Scientist: The target is ribosomal protein S17 from Pseudogymnoascus: MSAPQSRVINAVVLTAGLMQKTVKVRIGGQKWNKHVRKYFNYPQTVLVHDPRSSLRAGDIIEISSGWRVSKSVRHVVSRIIAPFGEPIEARPSVMTEVERLEERRLKKEAKQLRRAKIGTEEKIEENA

The starting nanobody, numbered sequentially along its chain, is: EVQLVESGGGLVQAGGSLRLSCVASGITLDYFAQAWYRQPPGNERDWVATILLDRTGYADSVKGRFTVSRDNAKNTLYLQMNSLEPEDTATYYCWDFSFNIWGQGTLVTVSS

Backbone model:
Amino acid sequence: MSAPQSRVINAVVLTAGLMQKTVKVRIGGQKWNKHVRKYFNYPQTVLVHDPRSSLRAGDIIEISSGWRVSKSVRHVVSRIIAPFGEPIEARPSVMTEVERLEERRLKKEAKQLRRAKIGTEEKIEENA
Amino acid sequence: EVQLVESGGGLVQAGGSLRLSCVASGITLDYFAQAWYRQPPGNERDWVATILLDRTGYADSVKGRFTVSRDNAKNTLYLQMNSLEPEDTATYYCWDFSFNIWGQGTLVTVSS
Repeated sequence: MSAPQSRVINAVVLTAGLMQKTVKVRIGGQKWNKHVRKYFNYPQTVLVHDPRSSLRAGDIIEISSGWRVSKSVRHVVSRIIAPFGEPIEARPSVMTEVERLEERRLKKEAKQLRRAKIGTEEKIEENA
Repeated sequence: EVQLVESGGGLVQAGGSLRLSCVASGITLDYFAQAWYRQPPGNERDWVATILLDRTGYADSVKGRFTVSRDNAKNTLYLQMNSLEPEDTATYYCWDFSFNIWGQGTLVTVSS
């Protein structure tokens, strides 16, 4: 498992609180129109992981790509650029990359320990 | 060719008012999201105000004194600044979300 090459993108939170630890955001984009030979706005909507539920609708945020949480969630919040309404101090802190990596490591270790424990219980059961 | 141009900055006494304008060229400002930021001398760029669809949001330090608005017919974003304080001294920037572009900034200096 290699560390992904993250890309940092600005986004606006469209909805928060409808999904557990996931927000819907709009990211900006441009699309070439060959007929008029000009770029036009082409906004995109993506789902973003918000592990501490720090985000609120209307926030301007920075998101990182390359952090896959599920089939549909491949971005994670990295920081709040401009809070909408509730001040940053009143919210759960945004989980840093270091904290996210440590959480993943601890979950992996707990899974490995649980698998070893299951194997031990099966051996004890078999001898009993 | 795509740019945002701020104007309306200048020197003003504490308690005074200014209206900043941000005119877009080469793009049409949509109704989605635009914002004002400011950079005090020697400091980082701070968020001031956002207009998102019909909603507006403000930093605590400016709430009640500043009003962001948008005139889509004129392709212009505004910031009305009332009851100005010396701490409001900064270069003010507008930002468009859809194109992720910034203006060049307009300097506001508030004297006591």

Colleague: Every structure and outcome here is a prediction, not a laboratory measurement.

Scientist: Is the variant with Leu52Phe, Thr56Leu and Phe99Pro a stronger binder?

Colleague: No, it's predicted to be weaker. Neither it nor the starting nanobody docks convincingly, so contacts can't say why. The start remains the working design.

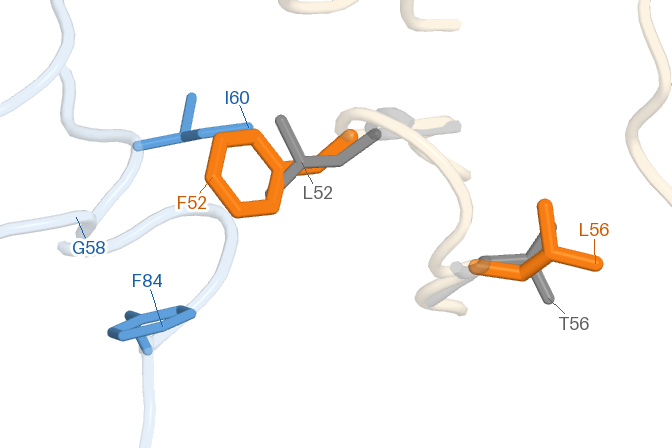
Leu52Phe and Thr56Leu with target Gly58, Ile60 and Phe84, the old binder overlaid on the new pose; old side chains are gray, new ones orange and target residues blue. Throughout, dashed lines are the polar contacts of just the one model drawn; a bond that most other predictions lack is treated as absent in the text.

Scientist: What's your verdict on Gly57Ser with Phe99Tyr?

Colleague: A predicted hindrance. Each adds a hydroxyl, but there is still no reliable placement to interpret, and neither is kept.

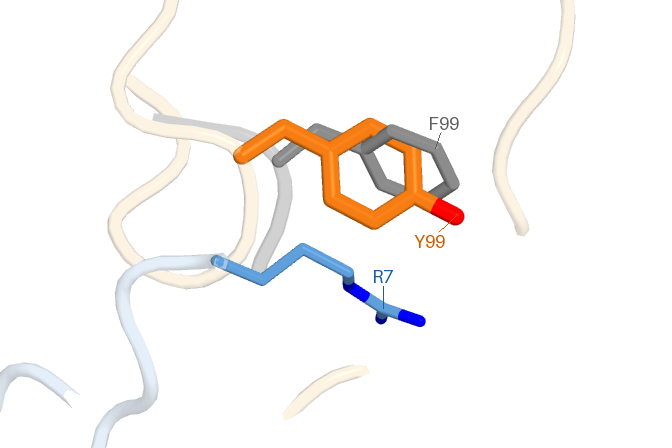
Phe99Tyr with target Arg7, the old binder overlaid on the new pose.

Scientist: Which way does affinity move with Phe99Asn?

Colleague: It's expected to stay put. Trading this CDR3 ring for a small amide leaves the docking uncertain, so Phe99 stays.

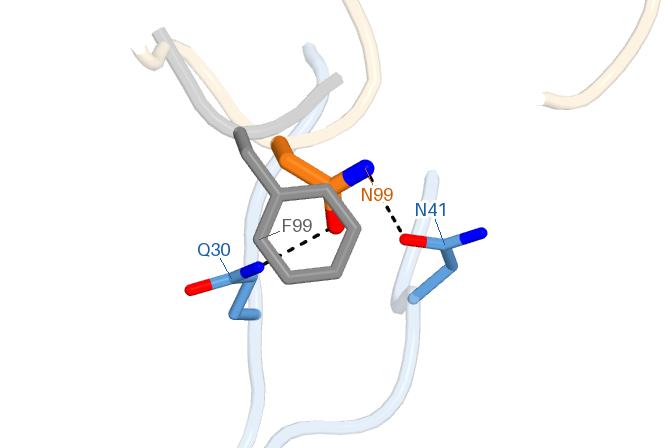
Phe99Asn with target Gln30 and Asn41.

Scientist: Do Ala33Val, Phe97His and Phe99Tyr sacrifice binding strength?

Colleague: No, predicted strength improves, and a credible pose appears. In CDR1, Val33 meets target Val12. In CDR3, His97 lies against target Ala11, Val12, Arg26 and Ile27, hydrogen bonding to the Arg26 backbone. Tyr99 rests on target Gln30, Phe40 and Asn41, with hydrogen bonds to Gln30 and the Asn41 backbone.

Rings with polar groups may suit these exposed strands, though no swap can take sole credit. This becomes the working design.

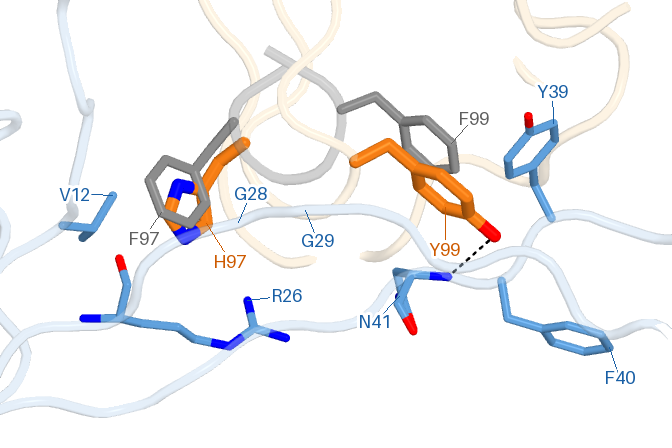
Phe97His and Phe99Tyr with target Val12, Arg26, Phe40 and Asn41.

Scientist: Do Val33Ala and Ser98Asp improve or worsen binding?

Colleague: They improve it greatly in the prediction. The binder's Ser98 already hydrogen bonded to target Arg26 and, backbone to backbone, to Gly29. Asp98 keeps the Gly29 bond, forms a salt bridge with Arg26, touches Gly28 and adds hydrogen bonds to Gln30 and Asn41. Charge pairing plausibly helps, although both swaps arrive together and the pose shifts.

The binder's Ala33 gives up target Val12, which its Leu52 now reaches. Its Thr50 gains target Phe84, while Trp95 and Tyr99 lose some contacts. Both swaps carry forward.

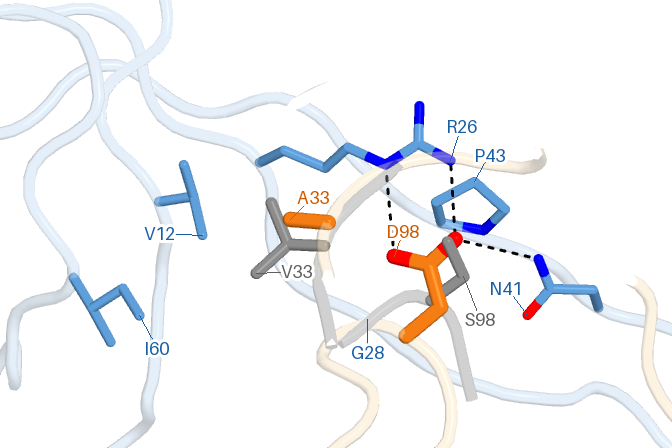
Ser98Asp and Val33Ala with target Val12, Arg26, Gly28 and Asn41.

Scientist: Does adding Arg55Met, Gly57Asp and Asp98Glu make a stronger binder?

Colleague: No, a far weaker one is predicted, without dependable docking. In CDR2, Arg55 lay against target Phe84 and Gly57 grazed it. Glu98 keeps the charge but may be too long for aspartate's bonding network. The working design stands.

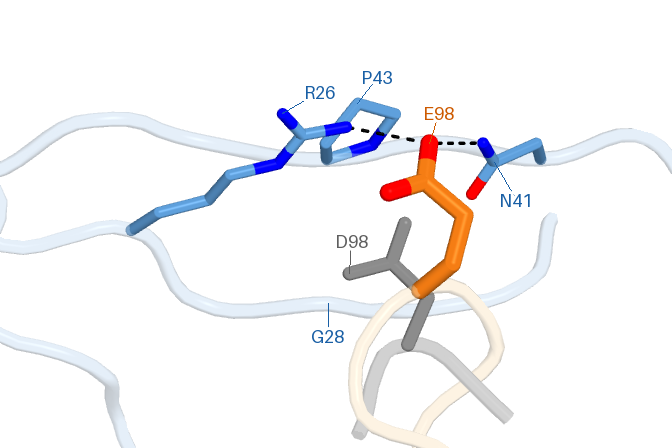
Asp98Glu with target Arg26, Gly28, Asn41 and Pro43.

Scientist: Are Phe32Thr and Asn100Gly a help, a hindrance or neither?

Colleague: A large predicted hindrance, and the pose becomes uncertain. The binder's Phe32 covered target Val12, Leu14 and Arg26, whereas its Asn100 only brushed target Asn10. Losing the broad hydrophobic ring is the likelier cause. Both swaps are dropped.

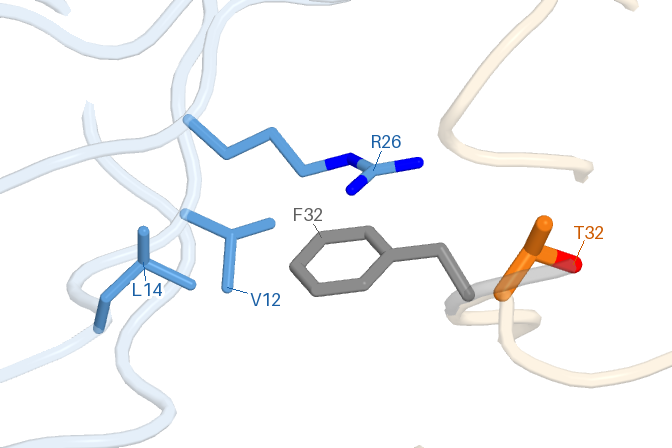
Phe32Thr with target Val12, Leu14 and Arg26, overlaid on the earlier pose.

Scientist: Where does affinity go with Thr28Asp, Gly57Ser and Asp98Ser?

Colleague: Sharply downward in the prediction, with no trustworthy placement. The binder's Thr28 had no lasting contact and Gly57 very little, so I suspect Ser98, which cannot form the salt bridge with target Arg26. This variant is set aside.

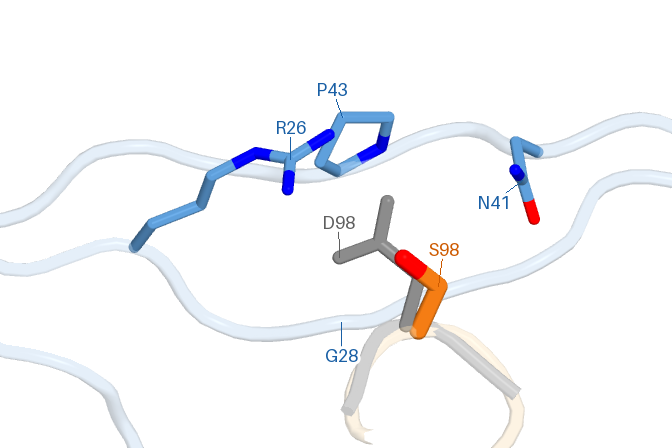
Asp98Ser with target Arg26, Gly28, Asn41 and Pro43.

Scientist: Do Phe32His, Thr56Ser and Gly57Leu cost binding strength?

Colleague: Yes, a great deal of predicted strength, along with the defined pose. Histidine may be too polar for target Val12 and Leu14, and leucine could crowd target Phe84, which binder positions 56 and 57 only skimmed. None is kept.

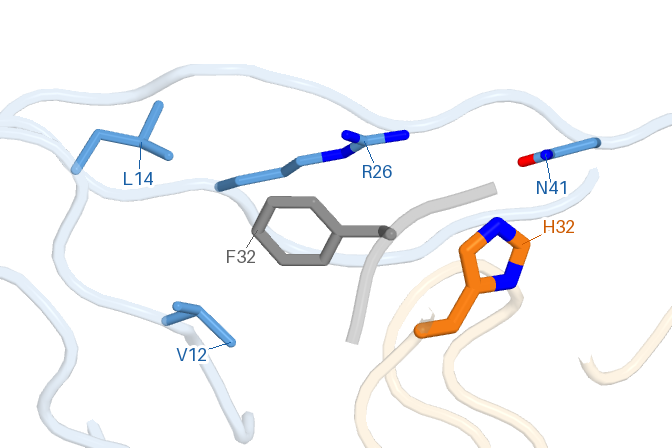
Phe32His with target Val12, Leu14, Arg26 and Asn41.

Scientist: Does Gly57Ser alone improve or worsen binding?

Colleague: It's predicted to improve it. Where glycine hardly reached target Phe84, serine sits against it and hydrogen bonds to the neighboring Gly85 backbone, although the binder's Leu52 loses target Val12. A small hydroxyl side chain seems to suit this loop once the nanobody is docked, which suggests the earlier serine variants suffered from their other swaps or their background. Ser57 joins the working design.

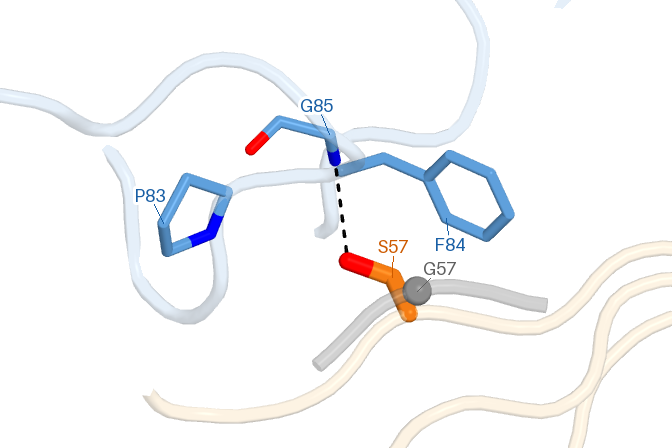
Gly57Ser with target Pro83, Phe84 and Gly85.

Scientist: Is the Asp30Ser, Arg55Ile and Thr56Leu variant stronger?

Colleague: No, it's modelled as weaker. Binder position 30 stays out of steady contact, Ile55 touches target Phe84 as arginine did, and Leu56 loses threonine's faint contact there. The binder's Thr50 and Ser57 also leave Phe84, and its Trp47 leaves target Pro83. New contacts with target Val12, Gly58 and Ile60 apparently don't compensate, so the working design is unchanged.

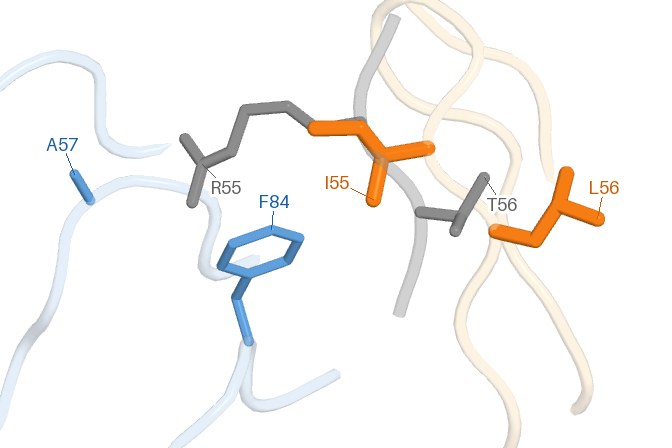
Arg55Ile and Thr56Leu with target Ala57 and Phe84.

Scientist: How do you judge Ala33Val, Ser57Asp and His97Phe?

Colleague: As a major predicted hindrance, with docking no longer clear. Phe97 cannot make histidine's hydrogen bond to the target's Arg26 backbone, and Asp57 puts a charge beside target Phe84. Either could matter more than Val33, which an earlier pose accommodated. None carries forward.

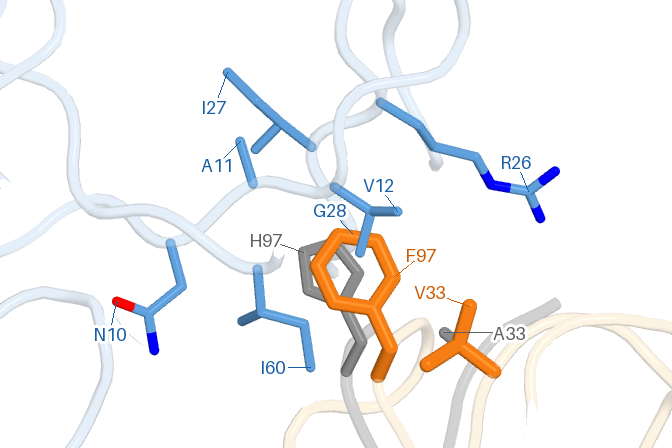
His97Phe and Ala33Val with target Ala11, Val12, Arg26 and Ile27.

Scientist: Which direction does affinity take with Ser57Gly and Asp98Glu?

Colleague: Steeply downward, by prediction, and no clear pose survives. Gly57 forfeits the bond to target Gly85, but the previous working design docked with glycine there and differs from this variant only at 98. That implicates glutamate, whose extra carbon probably misplaces the carboxylate between target Arg26 and Asn41. Ser57 and Asp98 stay.

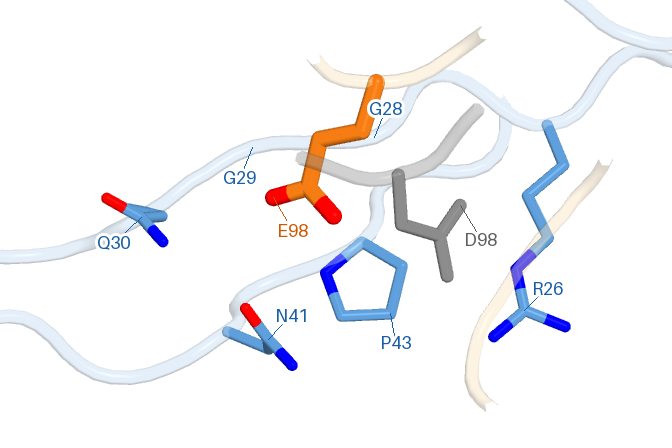
Asp98Glu with target Arg26, Gly29, Gln30 and Asn41.

Scientist: Does Ser57Thr sacrifice strength?

Colleague: Yes, the predicted loss is large, and the placement becomes unreliable. Threonine keeps the hydroxyl but adds a methyl branch, which may not fit where serine nestles against target Phe84 and Gly85. Serine is retained.

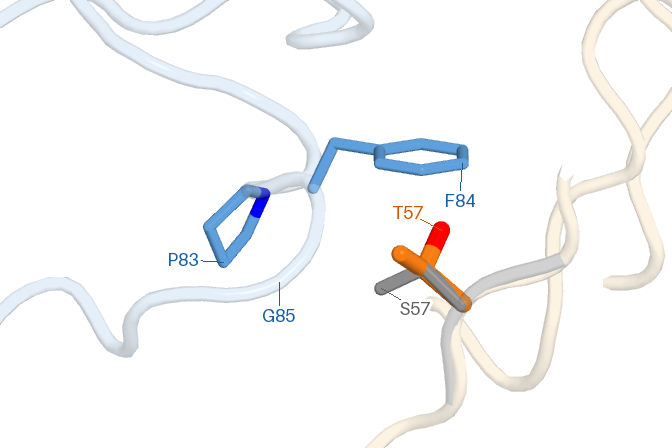
Ser57Thr with target Pro83, Phe84 and Gly85, overlaid on the earlier pose.

Scientist: Is binding better or worse with Ala33Pro, His97Phe and Asp98Ser?

Colleague: Much worse in the prediction, without a settled pose. The CDR3 swaps remove the groups that bond to target Arg26's backbone and pair with its charge. Ala33 had no steady contact, but proline could distort CDR1. All are discarded.

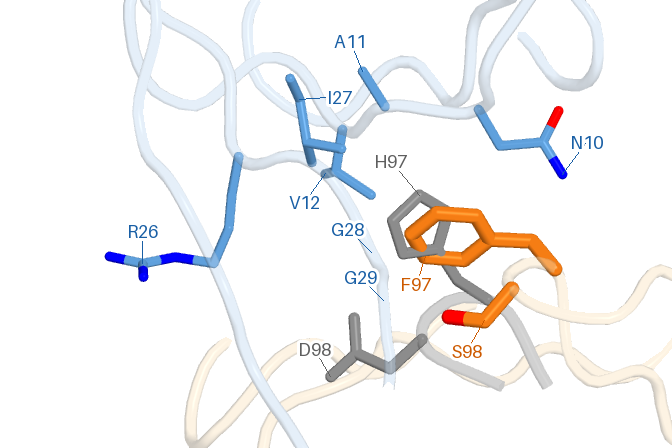
His97Phe and Asp98Ser with target Val12, Arg26, Ile27 and Gly29.

Scientist: Would Arg55Ser, Ser57Lys and Tyr99Phe give a stronger binder?

Colleague: No, it's expected to be far weaker, and its docking is doubtful. Ser55 offers target Phe84 less surface, Lys57 is long for serine's niche, and Phe99 loses a hydroxyl from the ring beside target Gln30 and Asn41. The blame can't be divided, and none is adopted.

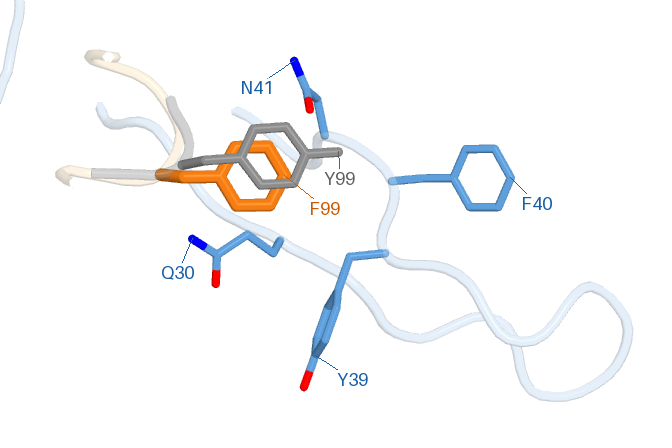
Tyr99Phe with target Gln30, Tyr39, Phe40 and Asn41.

Scientist: What's the verdict on Phe32His with Trp95Phe?

Colleague: A severe predicted hindrance, again with no convincing pose. Both reduce hydrophobic cover, at binder position 32 over target Val12 and Leu14, and at 95 over target Ile60. The original rings stay.

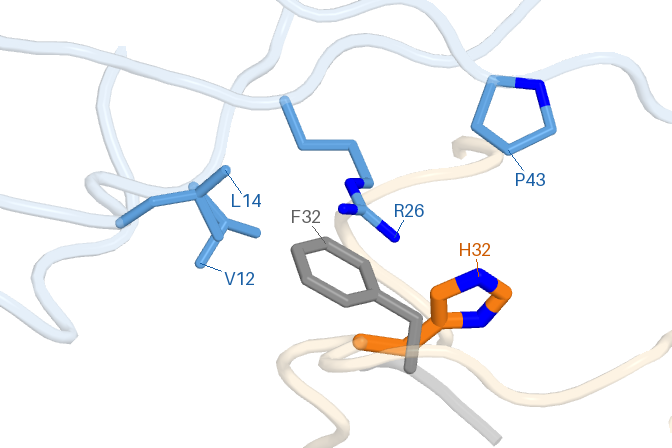
Phe32His with target Val12, Leu14, Arg26 and Pro43.

Scientist: How does affinity move with Asp30Thr, Thr56Phe and Tyr99His?

Colleague: Far downward in the prediction, though it still docks. Thr30 makes no steady contact, and Phe56 only grazes target Phe84, as threonine did. His99 keeps target Asn41 but loses Gln30, and the binder's Asp98 loses its hydrogen bonds to both, while Leu52 gains target Gly58. Tyrosine may therefore help hold its neighbor in place. The working design stands.

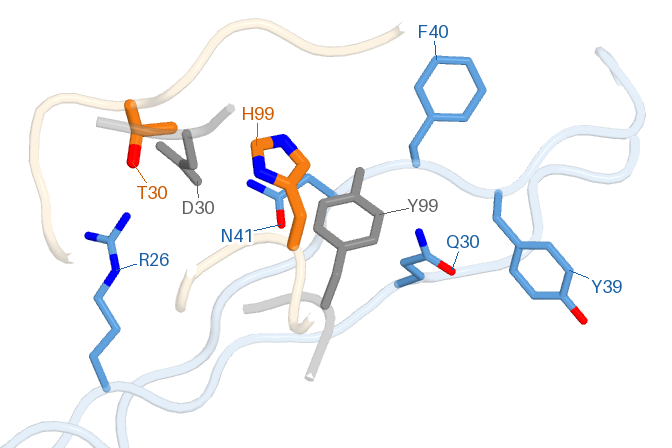
Tyr99His and Asp30Thr with target Arg26, Gln30 and Asn41.

Scientist: Do Gly26Asn, Ala35Pro and Thr56Arg give up binding strength?

Colleague: Yes, predicted strength falls heavily. Asn26 stays out of steady contact, Arg56 merely skims target Phe84, and Pro35 meets target Ile60 more fully than alanine. A few contacts appear elsewhere, but the binder's His97 loses target Ala11 and its bond to the Arg26 backbone. Proline may disturb the scaffold, though it isn't tested alone. These swaps are dropped.

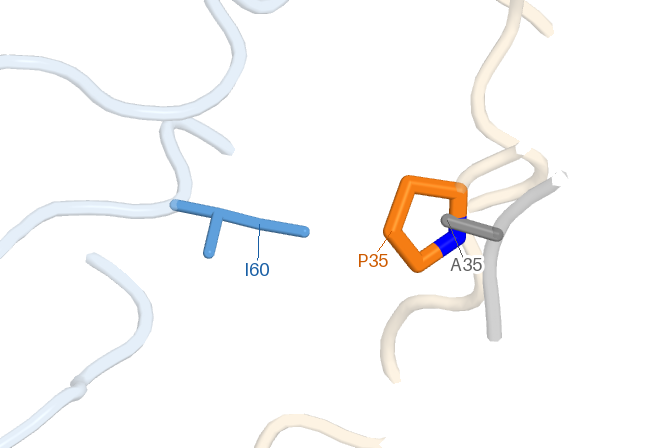
Ala35Pro with target Ile60.

Scientist: Which design comes out best overall?

Colleague: The one carrying Gly57Ser, Phe97His, Ser98Asp and Phe99Tyr, with a confident interface and far better predicted binding than the start: EVQLVESGGGLVQAGGSLRLSCVASGITLDYFAQAWYRQPPGNERDWVATILLDRTSYADSVKGRFTVSRDNAKNTLYLQMNSLEPEDTATYYCWDHDYNIWGQGTLVTVSS

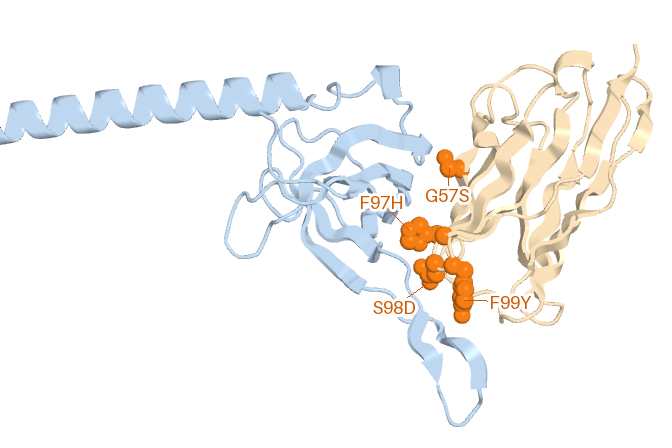
The final complex, target pale blue and binder pale orange, with side chains that differ from the start as orange spheres.

Scientist: So what does this target want from a binder?

Colleague: The predictions favor a closely fitted polar CDR3: histidine at 97 bonding to target Arg26's backbone, a short acidic aspartate at 98 pairing with its side chain, and tyrosine at 99 against target Gln30 and Asn41.

They also favor hydrophobic cover, with the binder's Phe32 over target Val12 and Leu14, Trp95 on Ile60, and framework Tyr37 and Trp47 along Ile81 to Pro83. The binder's Thr50, Leu52 and Arg55 gather around target Phe84, where a small, unbranched serine at 57 reaches the Gly85 backbone.

Avoid glutamate at 98 and threonine at 57, however conservative they look. With less certainty, since those swaps come in combinations, avoid polar residues at 32, bulky or charged ones at 57, phenylalanine at 97, serine at 98 and proline at 33 or 35.